# Design review: an antibody Fv against a heavy-metal-associated domain

The target is a heavy-metal-associated domain-containing protein from Pelistega suis, possibly just one domain of it.

Target sequence: MKTVVFNVEGMTCGGCAKSVTRVLTELSGVQSAQVNHSERKAEVVFDETVVTEATLVEAIEDAGFEVIA

Starting Fv: VH: QVQLVQSGAEVKKPGASVKVSCKASGYNFTNNMIHWVRQAPGQRLEWMGDIHLIAGATGYNQKFKGRVTITRDTSASTAYMELSSLRSEDTAVYYCARGTGKFLLSWGQGTLVTVSS VL: DIVMTQSPLSLPVTPGEPASISCRSRQSLVSSYGITYLAWYLQKPGQSPQLLIYKVSTRFSGVPDRFSGSGSGTDFTLKISRVEAEDVGVYYCFQGIQTPFTFGGGTKLEIK

The site includes an acidic helix bearing Glu58, Glu61 and Asp62, and a hydrophobic patch where Ala54 and Val57 of that helix meet Val67 on a strand. It continues over the Gly64–Phe65 loop toward Thr12. At the start, VL covers the patch and Glu58, VH covers Asp62 and the loops, and both reach Glu61.

Binder residues always carry VH or VL, numbered sequentially along each chain; all other residues are the target's. Every structure here, like every gain, loss or lack of change, is computed rather than measured. Each mutant is compared with its parent, the best design so far.

## VH N31P and VL Y33F

VH N31P with VL Y33F is predicted to be harmless but no improvement, so neither is kept. VH Pro31 only grazes Asp62, as the asparagine does. VL Phe33 retains the tyrosine's packing on Val57 and Val67 and adds Ile68 and Ala69, suggesting that the hydroxyl is dispensable.

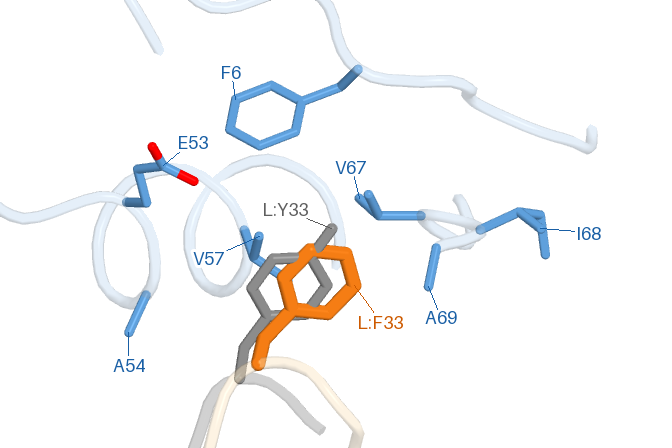
VL Y33F near Val57, Val67, Ile68 and Ala69, with the old side chain gray, the new one orange and target residues blue. In every panel, a dashed line is a polar contact in that particular model; a bond that most other predictions lack is treated as absent in the text.

## VH G101S and VL Y33D

The mutant with VH G101S and VL Y33D is predicted to bind far worse. In the parent, VH Gly101 in CDR-H3 shares a backbone hydrogen bond with Glu61, and VL Tyr33 covers Val57 and Val67. The mutant cannot be placed reliably. A carboxylate on those valines is a plausible cause, though neither edit is isolated.

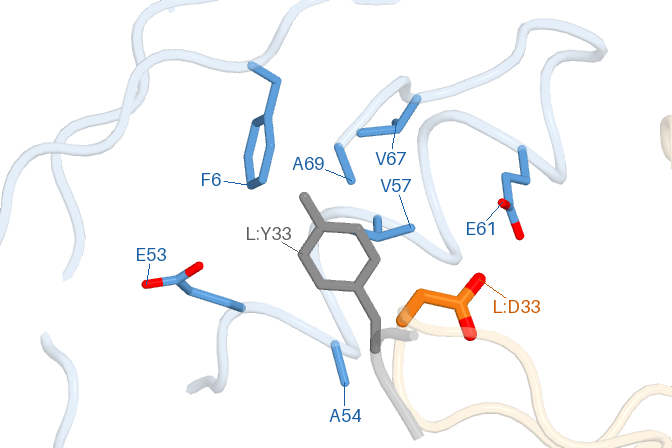
VL Y33D laid onto the parent's pose, near Val57, Glu61 and Val67.

## VH K102L and VL Y37I

Together, VH K102L and VL Y37I are predicted to weaken binding greatly. Both original residues lie against Glu61, and VL Tyr37 also hydrogen-bonds to it. No dependable pose emerges, perhaps because aliphatic replacements offer this acid neither a donor nor a countercharge.

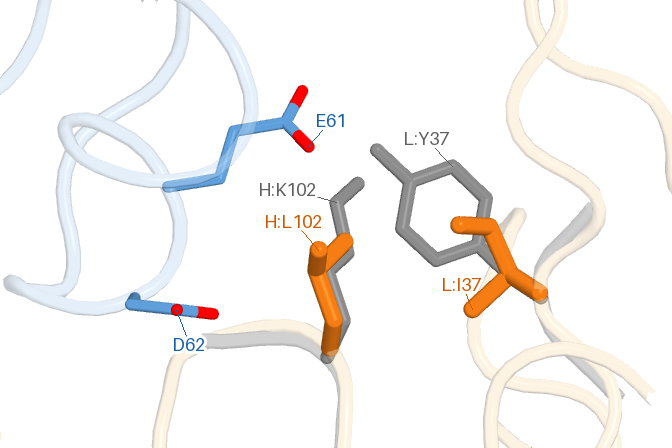
VH K102L and VL Y37I on the parent's pose, with Glu61 and Asp62.

## VH A55Y

On its own, VH A55Y is computed to be unfavorable. VH Ala55 in CDR-H2 hydrogen-bonds through its backbone to Thr12, whereas the tyrosine rests on Gly15 and Ser19 without that bond. The bulky ring may shift the loop, at a cost its new packing does not repay.

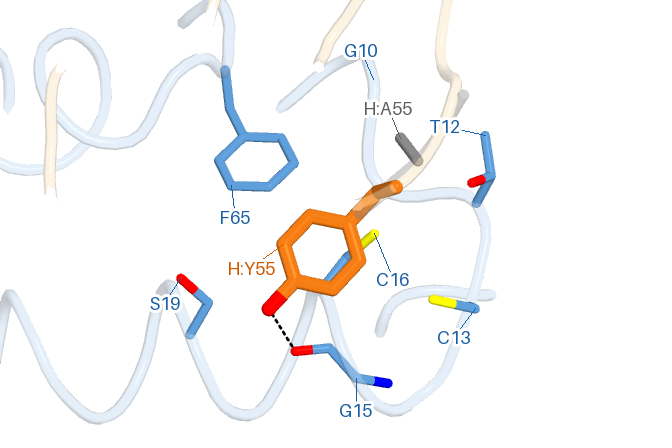
VH A55Y with Thr12, Gly15, Cys16 and Ser19.

## VH T100S, VL Y33V and VL Y37F

With VH T100S, VL Y33V and VL Y37F, the Fv is much less likely to bind, by the model. Its placement is too uncertain to give contacts. The edits shrink VH Thr100 against Asp62, take the ring off Val57 and Val67, and remove the hydroxyl that can bond to Glu61; any of these could contribute.

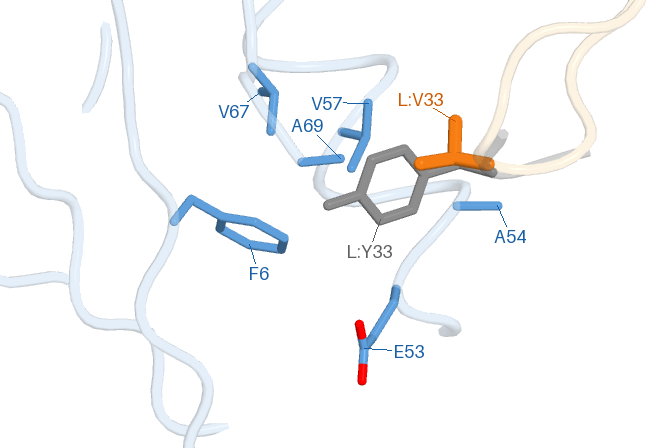
VL Y33V overlaid on the parent's pose, beside Val57 and Val67.

## VH T30Q and VL S32G

VH T30Q plus VL S32G is computed to be neutral, and the starting design remains the parent. VH Gln30 makes a backbone-to-backbone hydrogen bond with Ala63, which the threonine only brushes. VL Gly32 gives up the serine's faint contact with Ala69. An added hydrogen bond does not guarantee a better design.

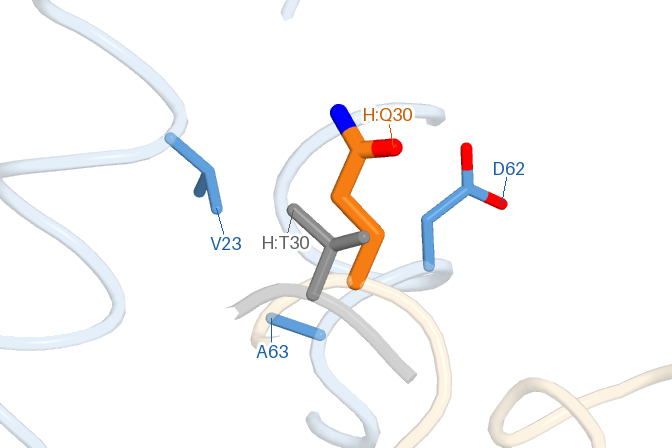
VH T30Q with Val23, Asp62 and Ala63.

## VH L105R and VL Y33D

Pairing VH L105R with VL Y33D is predicted to be very harmful. VH Leu105 has no stable target contact, while VL Tyr33 covers the hydrophobic patch. Both mutants with VL Asp33 lack a reliable pose, which casts suspicion on the aspartate, although the arginine could disturb CDR-H3 independently.

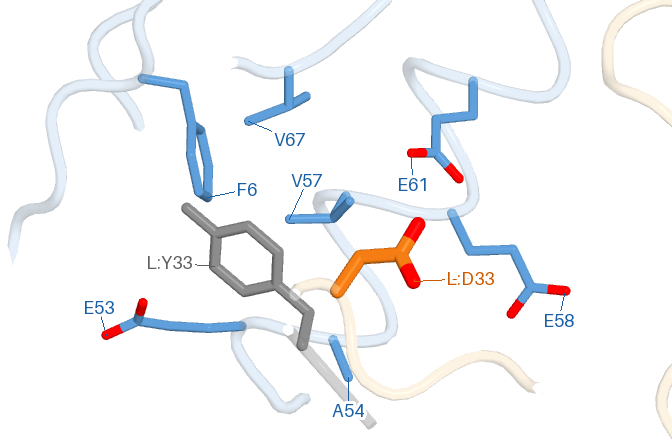
VL Y33D set on the parent's pose among Val57, Glu58, Glu61 and Val67.

## VH I54L and VH A57V

VH I54L and VH A57V are predicted to strengthen binding, and both pass into the new parent. VH Leu54 packs against Cys16, where the isoleucine only skims Gly15, Cys16 and Ser19. VH Val57 just reaches Gly10 and Thr12, where the alanine has no steady contact. CDR-H2 seems to fit more closely, but the credit cannot be divided.

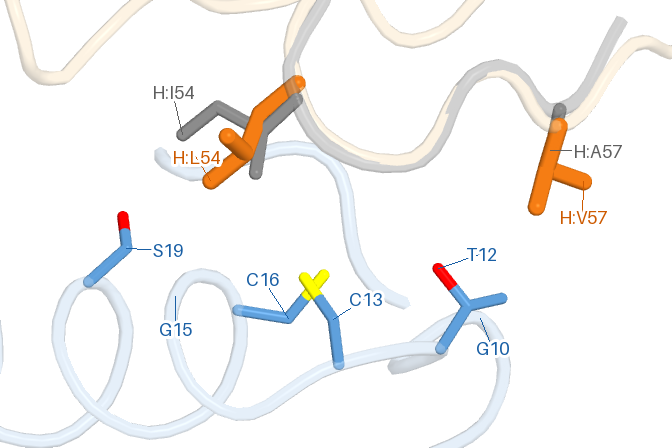
VH I54L and VH A57V with Gly10, Thr12, Gly15 and Cys16.

## VH F29Y, VH N32L and VL I35D

The combination of VH F29Y, VH N32L and VL I35D is computed to be highly unfavorable. In this parent, VH Phe29 has no lasting target contact, VH Asn32 bonds to the Ala63 backbone, and VL Ile35 sits on Ala54, Val57 and Glu58. The mutant's pose is unresolved; an acid beside Glu58 and the loss of the asparagine's amide are both possible causes.

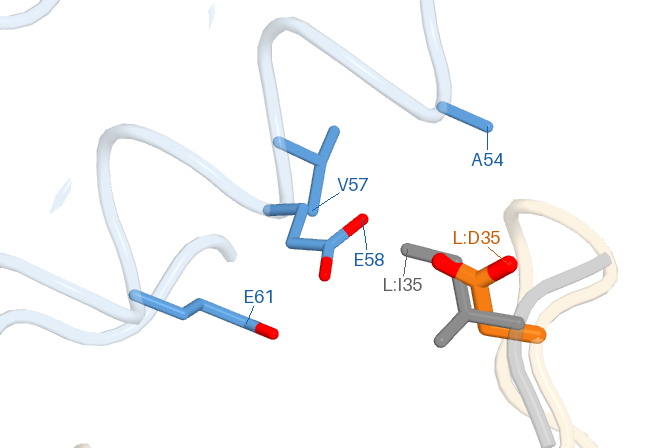
VL I35D with Ala54, Val57, Glu58 and Glu61.

## VH N31K, VL Y37V and VL K55R

A mutant carrying VH N31K, VL Y37V and VL K55R is predicted to bind much worse. It has no trustworthy pose. Valine cannot reproduce the bond from VL Tyr37 to Glu61, and arginine, though still positive, may alter the salt bridge from VL Lys55 to Glu58. VH Asn31 has only a marginal contact with Asp62 to lose.

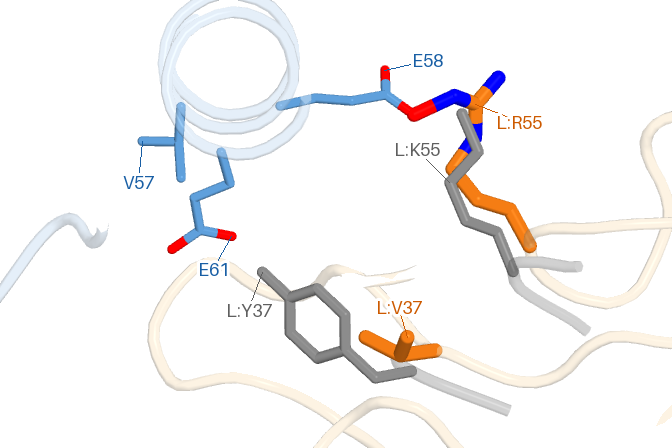
VL K55R and VL Y37V with Val57, Glu58 and Glu61.

## VH G101N

VH G101N alone is predicted to strengthen binding greatly and joins the parent. VH Asn101 keeps the glycine's backbone bond with Glu61, packs against Glu61, Gly64, Phe65 and Glu66, and hydrogen-bonds to the Gly64 backbone. The amide appears to fill vacant space while giving the target's loop a polar partner.

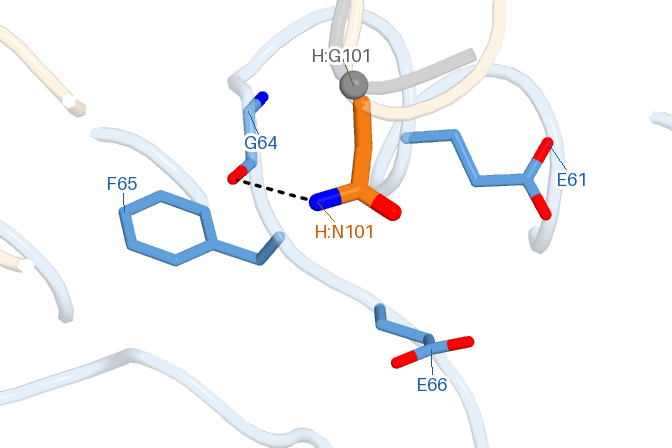
VH G101N with Glu61, Gly64, Phe65 and Glu66.

## VH N32Y, VL S32R and VL I35V

VH N32Y, VL S32R and VL I35V together are predicted to be harmful. VL Arg32 makes firmer contact with Ala69 than the serine does, but VH Tyr32 loses a light touch on Asp62, and VL Val35 holds Ala54 and Glu58 while losing Val57. Thinner cover of the hydrophobic patch may outweigh the gain at its edge.

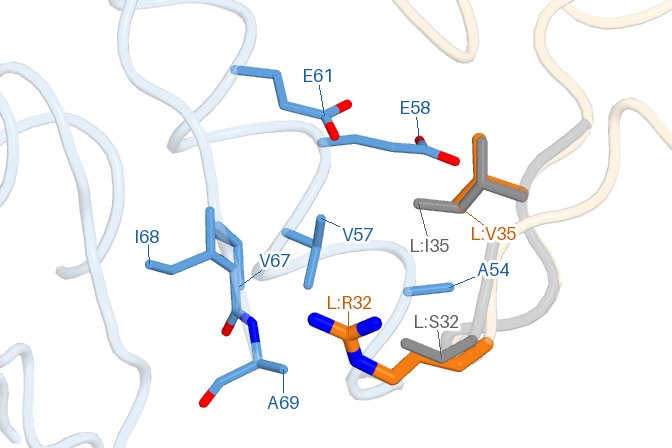
VL I35V and VL S32R with Ala54, Val57, Glu58 and Ala69.

## VH L54M, VL S32D and VL Y33N

By the model, VH L54M, VL S32D and VL Y33N make binding far less likely. The parent now has VH Leu54 on Gly15, VL Ser32 just touching Ala69, and VL Tyr33 on Phe6, Val57 and Val67. The mutant cannot be positioned with confidence. Its result fits a need for the VL ring, though the other edits may share the blame.

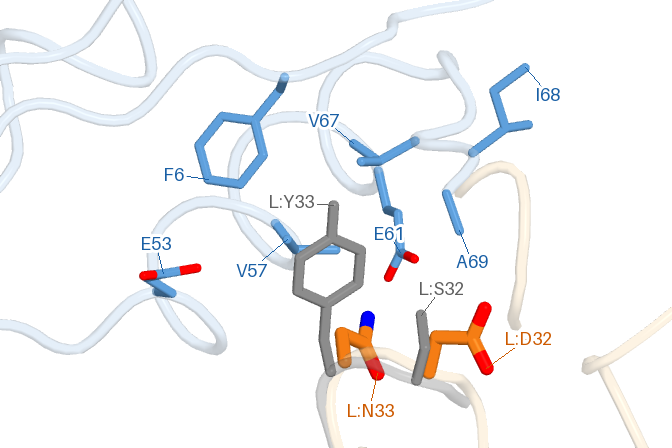
VL Y33N and VL S32D on the parent's pose, near Phe6, Val57, Val67 and Ala69.

## VH N31L, VL S32N and VL Y37H

VH N31L with VL S32N and VL Y37H is predicted to weaken binding sharply. The first two positions keep their glancing contacts with Asp62 and Ala69, but VL His37 hardly reaches Glu61, losing the tyrosine's bond and packing. That looks the likeliest cause. VH Asn101 also moves its hydrogen bond from the backbone of Gly64 to that of Phe65 and stops packing on Glu66.

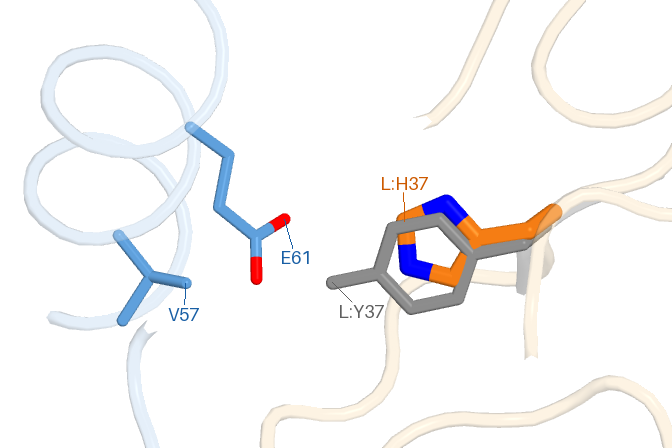
VL Y37H with Val57 and Glu61.

## VH N28D

VH N28D is predicted to be harmless, with no gain, and is not carried forward. Neither residue at this CDR-H1 position stays in contact with the target, which probably explains why an acid is tolerated here.

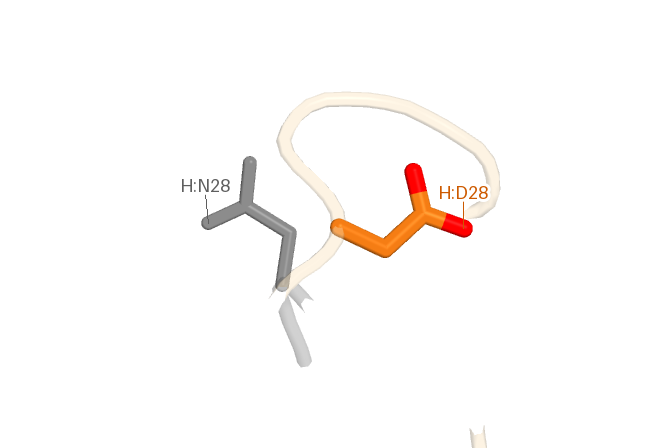
VH N28D, with no target residue close enough to draw.

## VH A55L, VH T100D and VL I35V

Combining VH A55L, VH T100D and VL I35V is computed to be strongly unfavorable. Without a reliable pose, only the parent's contacts offer clues. The edits add bulk where VH Ala55 bonds to Thr12, put an acid where VH Thr100 meets Asp62, and shorten VL Ile35 over Val57. Crowding, repulsion and lost packing could all play a part.

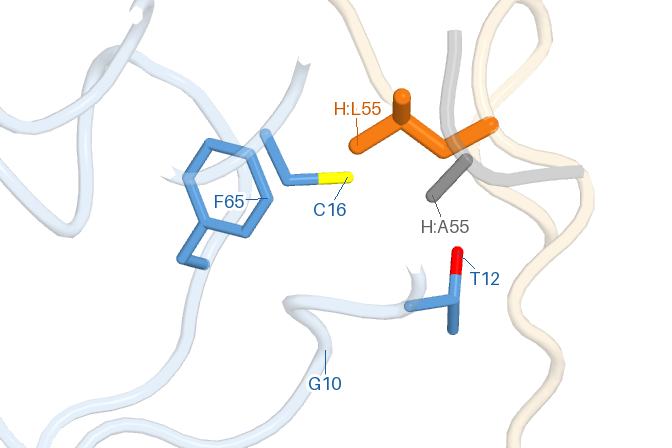
VH A55L with Gly10, Thr12, Cys16 and Phe65.

## VL Y37E

The single mutant VL Y37E is predicted to bind far worse. The tyrosine's hydrogen bond and packing give way to a negative charge close to Glu61. As in the VL His37 mutant, VH Asn101 trades its Gly64 bond for one to Phe65 and loses its packing on Glu66. Repulsion probably adds to the cost, but the similar outcomes with uncharged replacements suggest that losing tyrosine matters in itself.

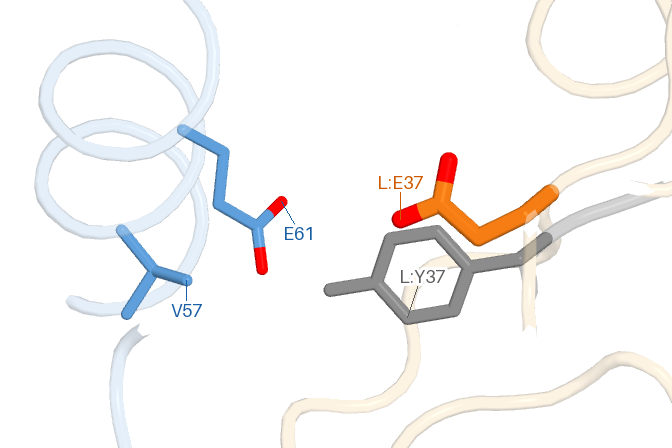
VL Y37E with Val57 and Glu61.

## VH M33K, VH L53P and VL Y33F

VH M33K, VH L53P and VL Y33F are jointly predicted to be helpful, and all are kept. VH Lys33 lies on Gly64 as the methionine does, and VH Pro53, like the leucine, has no steady target contact. VL Phe33 keeps Val57 and Val67, exchanging Phe6 for Ile68 and Ala69.

Elsewhere, VH Asn31 gains a hydrogen bond to Arg22, VH Asn32 gains one to the Asp62 backbone, and VH Val57 settles on Thr12. VH Ala55 loses its Thr12 bond, and VH Asn101 its Gly64 bond and Glu66 packing. Lysine may suit the acidic surface and proline may reshape CDR-H2, but no edit is tested alone.

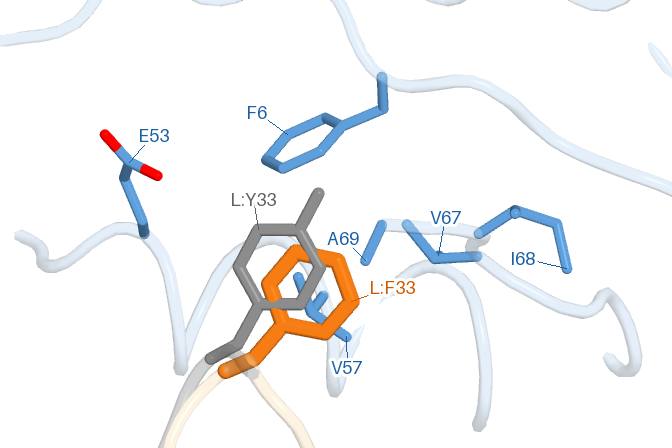
VL Y33F with Phe6, Val57, Val67, Ile68 and Ala69.

## The resulting design and what the target wants

The best design carries VH M33K, L53P, I54L, A57V and G101N, along with VL Y33F. It is predicted to bind far better than the start, with a confidently modelled interface.

Final Fv: VH: QVQLVQSGAEVKKPGASVKVSCKASGYNFTNNKIHWVRQAPGQRLEWMGDIHPLAGVTGYNQKFKGRVTITRDTSASTAYMELSSLRSEDTAVYYCARGTNKFLLSWGQGTLVTVSS VL: DIVMTQSPLSLPVTPGEPASISCRSRQSLVSSFGITYLAWYLQKPGQSPQLLIYKVSTRFSGVPDRFSGSGSGTDFTLKISRVEAEDVGVYYCFQGIQTPFTFGGGTKLEIK

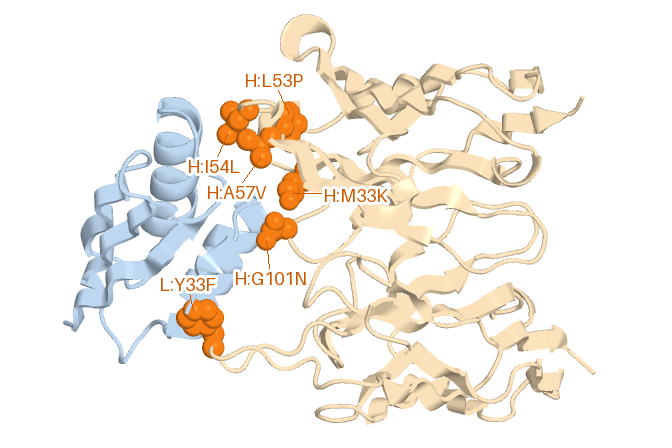
The final complex, with the target pale blue, the binder pale orange and side chains that differ from the start as orange spheres.

The predictions favor a binder that surrounds Glu61 with packing and hydrogen bonds. VL Tyr37 supplies both, and every mutant that replaces it is predicted to bind far worse. VH Asn101, the clearest single gain, holds the Glu61 backbone and in the final design also bonds to Glu66 and the Phe65 backbone. On either side, VL Lys55 forms a salt bridge with Glu58 and VH Lys102 with Glu66.

Over the hydrophobic patch, they favor tyrosine or phenylalanine at VL 33 and isoleucine at VL 35, although the evidence comes from combined edits. Near Cys16 and Thr12, they favor moderate aliphatic side chains, VH Leu54 and VH Val57, with VH 55 kept small. VH His52 bonds to the Ala63 backbone and covers Gly64 and Phe65, but alternatives to it are untested.

The predictions argue against losing the ring at VL 33, replacing VL Tyr37, adding bulk at VH 55, and pointing acids at the acidic helix or its hydrophobic patch.